# Nanobody mutations at a strand-and-loop site on a Spore coat protein U/FanG domain

An isoleucine on one of the target's strands lay against several side chains of the starting nanobody, in a site that also took in neighbouring strands and a proline-glycine loop. The target was a Spore coat protein U/FanG domain-containing protein from Alphaproteobacteria. All structures and effects described here were computed, and none was measured.

Target sequence: MKPYLAHIGIAALGCVLIADPAAAQQSTQFQVSMTIQAECRLTSASDLAFGNTGVIQAAITSTSTIGVQCTNTTPYNIGLNAGAGTGATVAARRLTSGAGATVVYELFRDPARSQIWGNTPGTDTLAGIGNGAVQSLTVYGRVPAQTTPAAGSYTDTVQVTVTY

Starting nanobody sequence: QVQLVESGGGLVQAGGSLRLSCAASGFTVSNTVIAWYRQAPGKEREWVAAISSFEDETKYADSVKGRFTISRDNAKNTVYLQMNSLKPEDTAVYYCYVHLWTKYWGQGTQVTVSA

Predicted structure:
Amino acid sequence: MKPYLAHIGIAALGCVLIADPAAAQQSTQFQVSMTIQAECRLTSASDLAFGNTGVIQAAITSTSTIGVQCTNTTPYNIGLNAGAGTGATVAARRLTSGAGATVVYELFRDPARSQIWGNTPGTDTLAGIGNGAVQSLTVYGRVPAQTTPAAGSYTDTVQVTVTY
Amino acid sequence: QVQLVESGGGLVQAGGSLRLSCAASGFTVSNTVIAWYRQAPGKEREWVAAISSFEDETKYADSVKGRFTISRDNAKNTVYLQMNSLKPEDTAVYYCYVHLWTKYWGQGTQVTVSA
């Protein structure tokens, strides 16, 4: 509570004393506080499926999503590793079969599929700005036309990292 | 070696304009978020604006919205802060900032706005 200033006016004949409801007041206060530290959380990462195909004569595309939630104004980077395929790089990831055959695939940060999504901040990670809410980031995948290996199931696992 | 070098600060009258530059080396500005912070004497450093790598998304502190514009020149690996309609309360040292694997700050550039 703030102290009040009493106003006492004196006027000539017919004086009206304006008495503010000022009372002798004593007040004190205590602080209430909270600290919010900058933080990001990966909230989801959906699987990316290229589906069923036979001979890979033309590029096959698909998408998935990554959910990230960062405190408002927090800059962040999202990195994708090269996956688990033998000899994979972020530019040439490999889906692998149980027999060890591989299919080359690519992951991109942009819908035109021109910017490889990698794991080196300042080079090939996706950089964004937190807004306090969950942001949905699209992973753009492509299997380029290539010599098709044996029929079978081909998989890979990609690790997602947020740096803030 | 990552480096950020600010320039373009100076003395300007209220209502005037300045353009700050943040020249980056050791990384590509189009692949990250670059932010501007400022610190007035006796105050804590405060966030001013940022530009992201995707879709050229920009964000501004409420105190500067409509007056400041952040932009990027990928060919020069440089981020700009265009400051219009400057007020005495904009007086501060302005720093550019990036967080890669660690946090990097420029040396700062002084902006002084006289009444």

Numbering is sequential along each chain and follows no antibody scheme. Every mutation was in the nanobody, and each candidate was made from, and compared with, the best design so far.

## 1. Asn31Tyr and Phe54Leu

Asn31Tyr in CDR1 and Phe54Leu in CDR2 together reduced predicted binding. Asn31 had rested against target Gly122 and Thr123 and hydrogen-bonded to the Thr123 backbone, while Phe54 had met target Arg109 and Leu126. The candidate could not be placed reliably, so its new contacts were unknown. Losing either the compact amide or the aromatic ring may have been responsible. The starting design was kept.

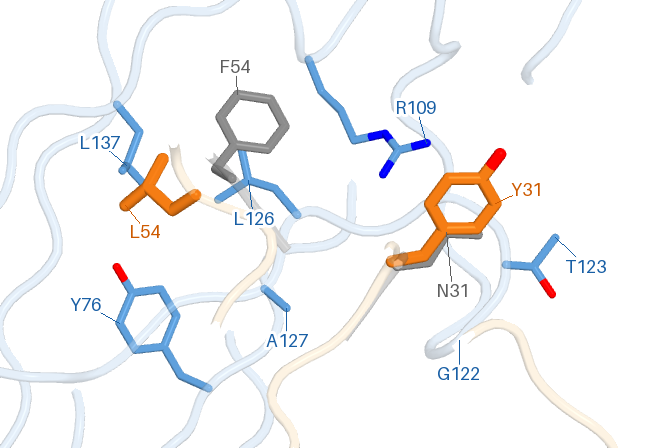
Asn31Tyr and Phe54Leu near target Arg109, Gly122, Thr123 and Leu126, with old side chains in gray, new ones in orange and target residues in blue. The close-ups each come from a single predicted structure, whose polar contacts are dashed; the description keeps to bonds found in a majority of the models.

## 2. Thr32Ile, Ser52Ala, Lys59His and Trp101Ile

With Thr32Ile, Ser52Ala, Lys59His and Trp101Ile, predicted affinity was lower. Thr32 in CDR1 and Trp101 in CDR3 had only grazed the target. In CDR2, Ser52 and Lys59 had both touched target Ile129, and Lys59 had hydrogen-bonded to target Asn72. The shorter histidine might not reach that partner, but without a dependable model of the complex no single mutation could be blamed. None was carried forward.

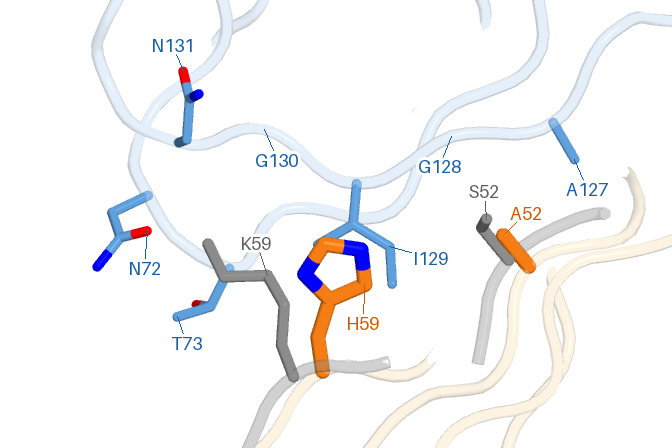
Lys59His and Ser52Ala beside target Asn72, Thr73 and Ile129.

## 3. Thr32Ser

Thr32Ser improved predicted binding. Removing a methyl group shifted this CDR1 residue's faint contacts from target Asn77 and Ala127 to Gly122 and Ala127, and nanobody Phe54 lost contact with target Arg109. These changes did not explain the gain, although a smaller side chain may have let the loop settle more easily. This became the best design so far.

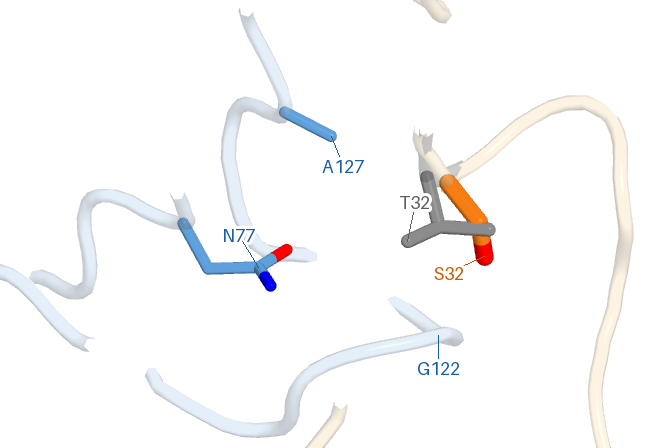
Thr32Ser with target Asn77, Gly122 and Ala127.

## 4. Val33Ile

After Val33Ile, predicted affinity was much lower. Val33 in CDR1 had nestled among target Pro75, Ala127, Gly128 and Ile129, whereas the isoleucine variant yielded no trustworthy binding arrangement. Both side chains are nonpolar and branched, so the likely problem was a lack of room for the extra carbon. Valine stayed.

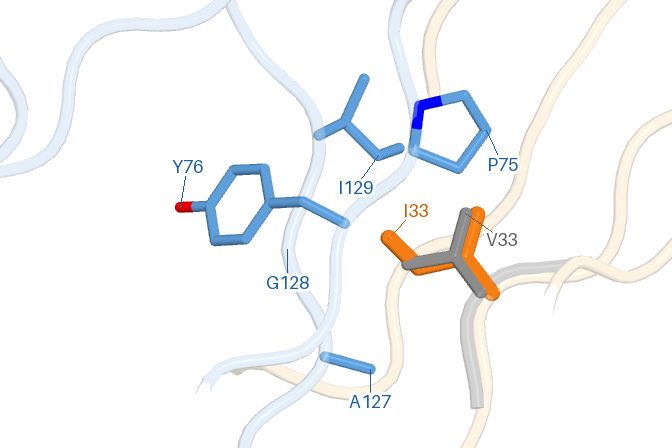
Val33Ile among target Pro75, Ala127, Gly128 and Ile129.

## 5. Ser52Ala and Trp101Arg

Pairing Ser52Ala with Trp101Arg greatly improved predicted binding. Residue 52 lay against target Gly128 and Ile129 both before and after, and residue 101 remained against target Pro121, so the contacts offered no direct explanation. Alanine may suit a nonpolar patch better than a hydroxyl does, and arginine can lay its aliphatic stem on proline while keeping its charge in water. Their contributions were not separated, and both were carried forward.

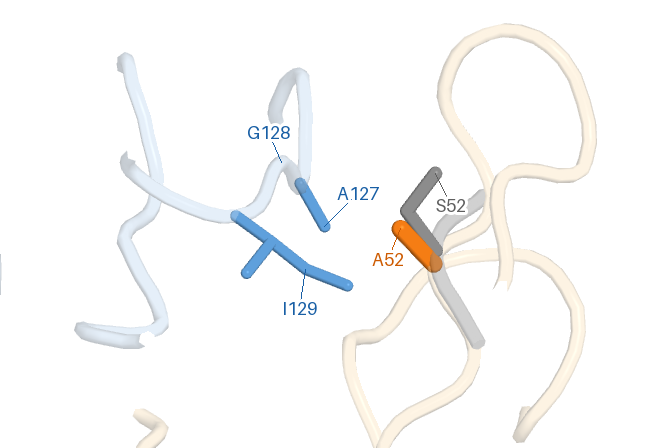
Ser52Ala beside target Ala127, Gly128 and Ile129.

## 6. His99Leu

Predicted affinity was higher with His99Leu in CDR3. Histidine had touched target Tyr164 and hydrogen-bonded to its backbone. Leucine gave up that bond but kept the Tyr164 contact, added target Pro75 and Tyr76, and preserved the hydrogen bond from its own backbone to target Asn77. Wider nonpolar contact with these rings apparently outweighed both the lost bond and the separation of nanobody Phe27 from target Gly122. Leu99 joined the best design so far.

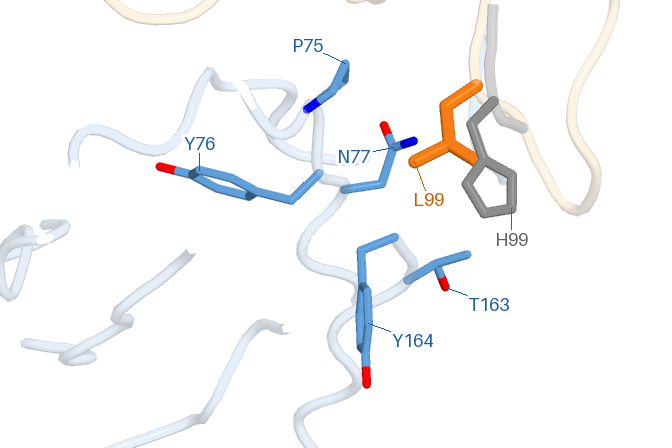
His99Leu with target Pro75, Tyr76, Asn77, Thr163 and Tyr164.

## 7. Glu57Ser and Arg101Tyr

Glu57Ser and Arg101Tyr left predicted binding essentially unchanged. Residue 57 in CDR2 only brushed target Ile129 in either form. Tyr101 kept the contact with target Pro121 and added a hydrogen bond to the target's Asn119 backbone, while nanobody Val33 lost touch with target Gly128 and Ile129. Gains and losses may have cancelled, and neither mutation was adopted.

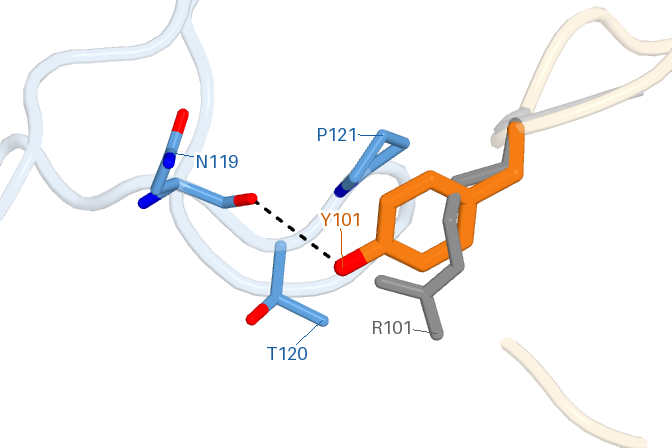
Arg101Tyr next to target Asn119, Thr120 and Pro121.

## 8. Ser30Gly, Ala50Val, Phe54Tyr and Thr102Lys

The combination of Ser30Gly, Ala50Val, Phe54Tyr and Thr102Lys improved predicted binding. Residues 30 in CDR1 and 102 in CDR3 had no persistent target contact before or after. In CDR2, Val50 offered target Ile129 a larger nonpolar surface than alanine had. Tyr54, like phenylalanine, lay against target Leu126 and Leu137 and formed a main-chain hydrogen bond with target Ala127.

Elsewhere, nanobody Glu57 closed on target Ile129 and Lys59 reached target Thr73. Nanobody Val33 lost target Gly128 and Ile129, and Ser53 lost its bond to the target's Ala127 backbone. A better fit around Ile129 was a plausible cause, but no mutation could be credited alone. All four were carried forward.

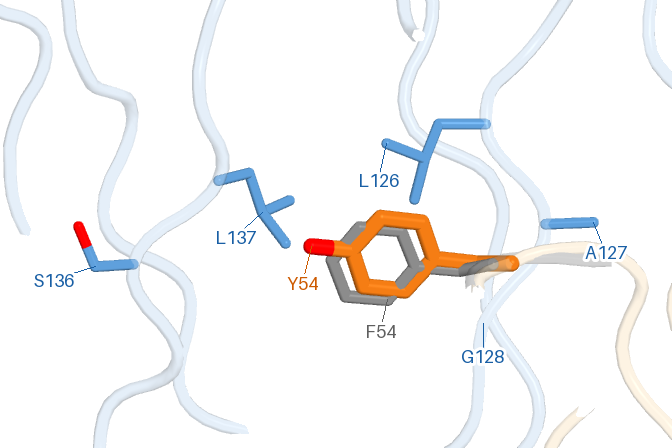
Phe54Tyr with target Leu126, Ala127, Gly128 and Leu137.

## 9. Ala52Ile

Ala52Ile sharply reduced predicted binding. Isoleucine added target Ala127 to alanine's contacts with Gly128 and Ile129. Nanobody Asn31, Tyr54 and Tyr97 also gained contacts, with target Gly122, Asp110 and Pro75 respectively. However, the main-chain hydrogen bonds from nanobody Thr28 to target Gly122 and from Tyr54 to target Ala127 disappeared, as did the contact of Tyr54 with target Leu137. The bulkier side chain probably wedged the backbones apart, and alanine was retained.

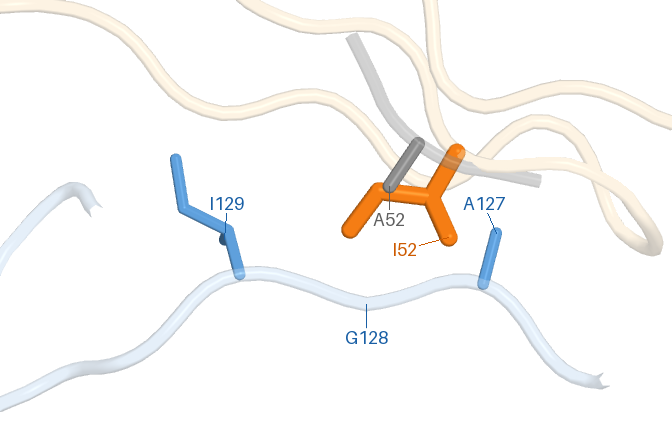
Ala52Ile against target Ala127, Gly128 and Ile129.

## 10. Ala52Ser and Leu100Arg

Ala52Ser with Leu100Arg gave a much lower predicted affinity. Ala52 had touched target Gly128 and Ile129, and Leu100 in CDR3 had rested on target Pro121; the variant's position on the target was too uncertain to interpret. Both mutations put polar groups at nonpolar contacts. Earlier designs had docked with Ser52, which cast suspicion on Arg100 without isolating it. The pair was discarded.

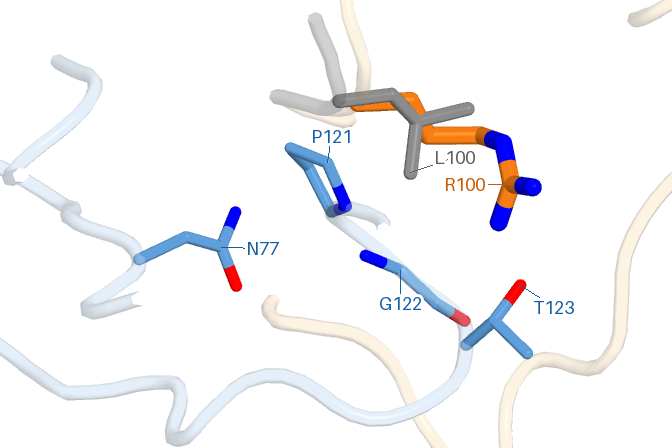
Leu100Arg near target Asn77, Pro121, Gly122 and Thr123.

## 11. Arg101Trp

Predicted binding was about the same after Arg101Trp. In the best design so far, Arg101 touched target Pro121 and hydrogen-bonded to the target's Asn119 backbone, whereas tryptophan only skimmed target Pro121 and Thr163. The position therefore seemed tolerant. This also hinted that Ala52 had mattered more in candidate 5, although the surrounding sequence had since changed. Arginine remained.

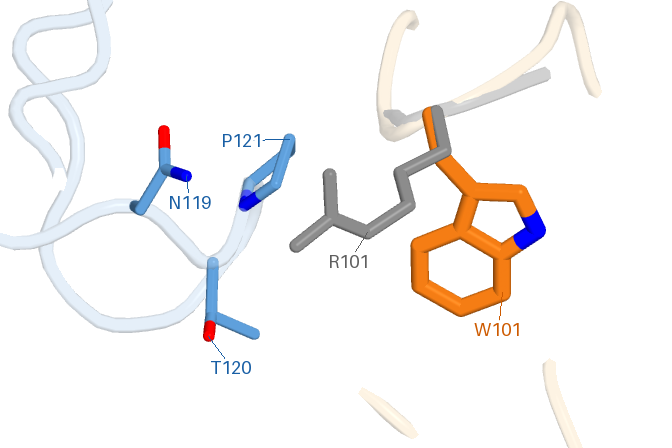
Arg101Trp beside target Asn119, Thr120 and Pro121.

## 12. Val50Ala, Asp56Gly, Glu57Met and Arg101Trp

Together, Val50Ala, Asp56Gly, Glu57Met and Arg101Trp reduced predicted binding. Residues 50 and 57 still touched target Ile129, and residue 56 still had no stable partner. Trp101 lacked arginine's bond to target Asn119 and barely reached Pro121, while nanobody Tyr97 gained target Pro75. Since Arg101Trp alone had been neutral, the CDR2 mutations were the likelier cause, perhaps through thinner coverage of Ile129 or a more flexible loop. None was kept.

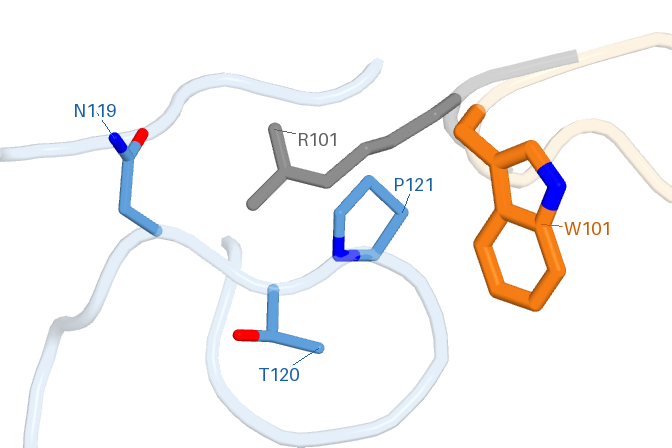
Arg101Trp with target Asn119, Thr120 and Pro121.

## 13. Ser32Arg, Val33Ile, Ala52Ile and Leu100Val

Predicted affinity was far lower with Ser32Arg, Val33Ile, Ala52Ile and Leu100Val. Ser32 had lightly touched target Gly122 and Ala127, Val33 had met Pro75 and Ala127, Ala52 had met Gly128 and Ile129, and Leu100 had rested on Pro121. No credible complex emerged for the variant. Each isoleucine had already been very damaging alone, so crowding was a likely cause, and the other two mutations could not be judged. The candidate was set aside.

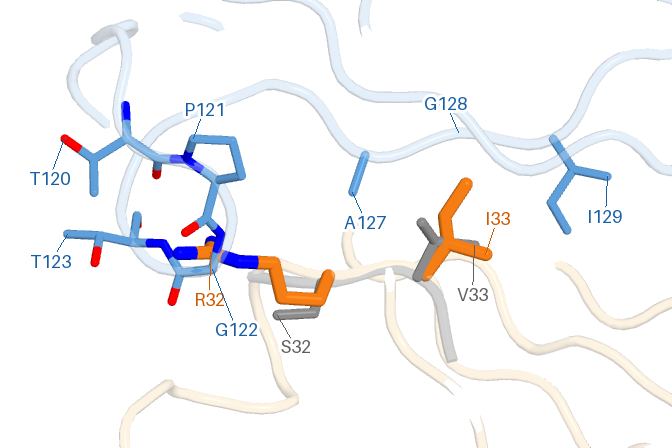
Val33Ile and Ser32Arg, with the variant laid onto the earlier design's pose, near target Gly122, Ala127, Gly128 and Ile129.

## 14. Ile51Val

Ile51Val made no appreciable difference to predicted binding. Both side chains at this CDR2 position made only marginal contact with target Ile129, so removing a carbon probably cost the interface little. Isoleucine was kept.

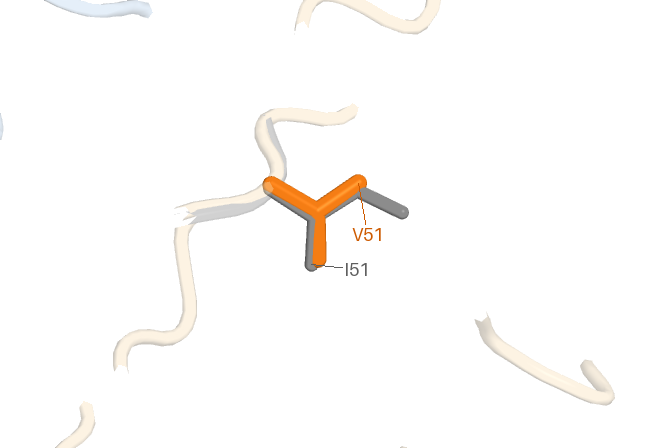
Ile51Val, with no target residue close enough to be drawn.

## 15. Ile51Met

With Ile51Met, predicted affinity held steady. The longer, more flexible methionine still only grazed target Ile129. Together with the valine result, this suggested that the side chain contributed little to recognition. The best design so far stood.

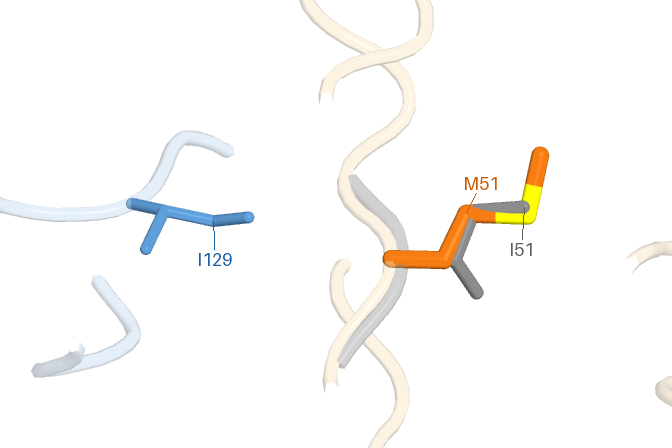
Ile51Met near target Ile129.

## 16. Thr28Arg, Asn31Leu, Leu99Ser and Leu100Phe

Thr28Arg, Asn31Leu, Leu99Ser and Leu100Phe reduced predicted binding by a large margin. In CDR1, Arg28 kept the main-chain bond to target Gly122. Leu31 still touched target Thr123 but could not reproduce asparagine's hydrogen bonds to that residue's backbone and to target Arg109. In CDR3, Ser99 retained its backbone bond to target Asn77 but lost Pro75, Tyr76, Thr163 and Tyr164, while Phe100 added target Gly122 to the Pro121 contact.

Nanobody Val33 regained target Gly128 and Ser53 bonded to target Ala127, but Lys59 left target Thr73 and Arg101 left target Pro121. The losses at positions 31 and 99 were the most plausible causes, though neither was isolated. These mutations were not adopted.

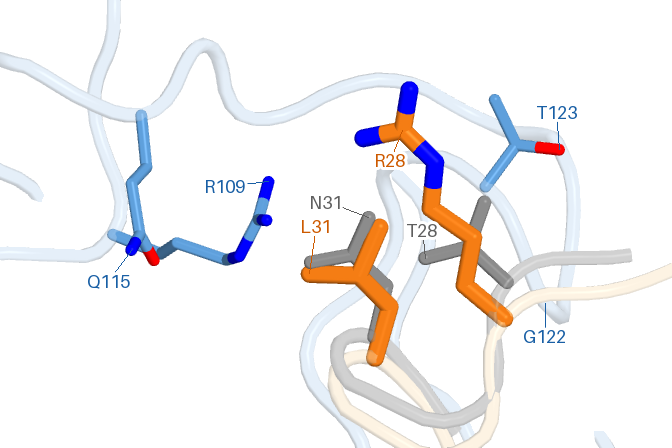
Asn31Leu and Thr28Arg with target Arg109, Gln115, Gly122 and Thr123.

## The best design and what the target favored

Candidate 8 was the best overall, with a confidently modelled interface and a much higher predicted affinity than the starting design. It carried Ser30Gly, Thr32Ser, Ala50Val, Ser52Ala, Phe54Tyr, His99Leu, Trp101Arg and Thr102Lys.

Final nanobody sequence: QVQLVESGGGLVQAGGSLRLSCAASGFTVGNSVIAWYRQAPGKEREWVAVIASYEDETKYADSVKGRFTISRDNAKNTVYLQMNSLKPEDTAVYYCYVLLRKKYWGQGTQVTVSA

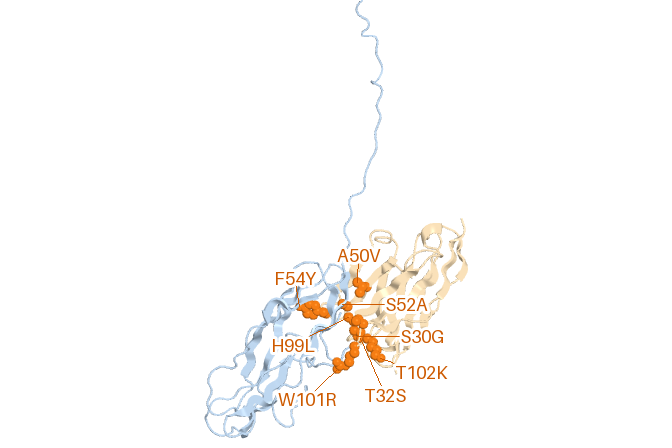
The whole final complex, with the target in pale blue, the nanobody in pale orange and side chains that differ from the start as orange spheres.

The predictions favored a close, largely nonpolar fit along the target strand from Leu126 to Ile129. Nanobody Val50, Ala52, Glu57 and Lys59 surrounded target Ile129, Val33 met target Pro75 and Ala127, and an aromatic residue at position 54 covered target Leu126 and Leu137. Single mutations supported serine at position 32 and leucine at position 99, the latter against target Pro75, Tyr76 and Tyr164. Evidence was weaker, coming only from combined mutations, for leucine at position 100 against target Pro121 and for the hydrogen-bonding Asn31 and Lys59. Positions 51 and 101 accepted several side chains.

Above all, the predictions argued against extra bulk at nanobody positions 33 and 52, and less firmly against polar replacements for Leu99 and Leu100. They favored side chains that filled nonpolar patches while leaving intact the nanobody's main-chain hydrogen bonds to target Asn77, Gly122 and Ala127.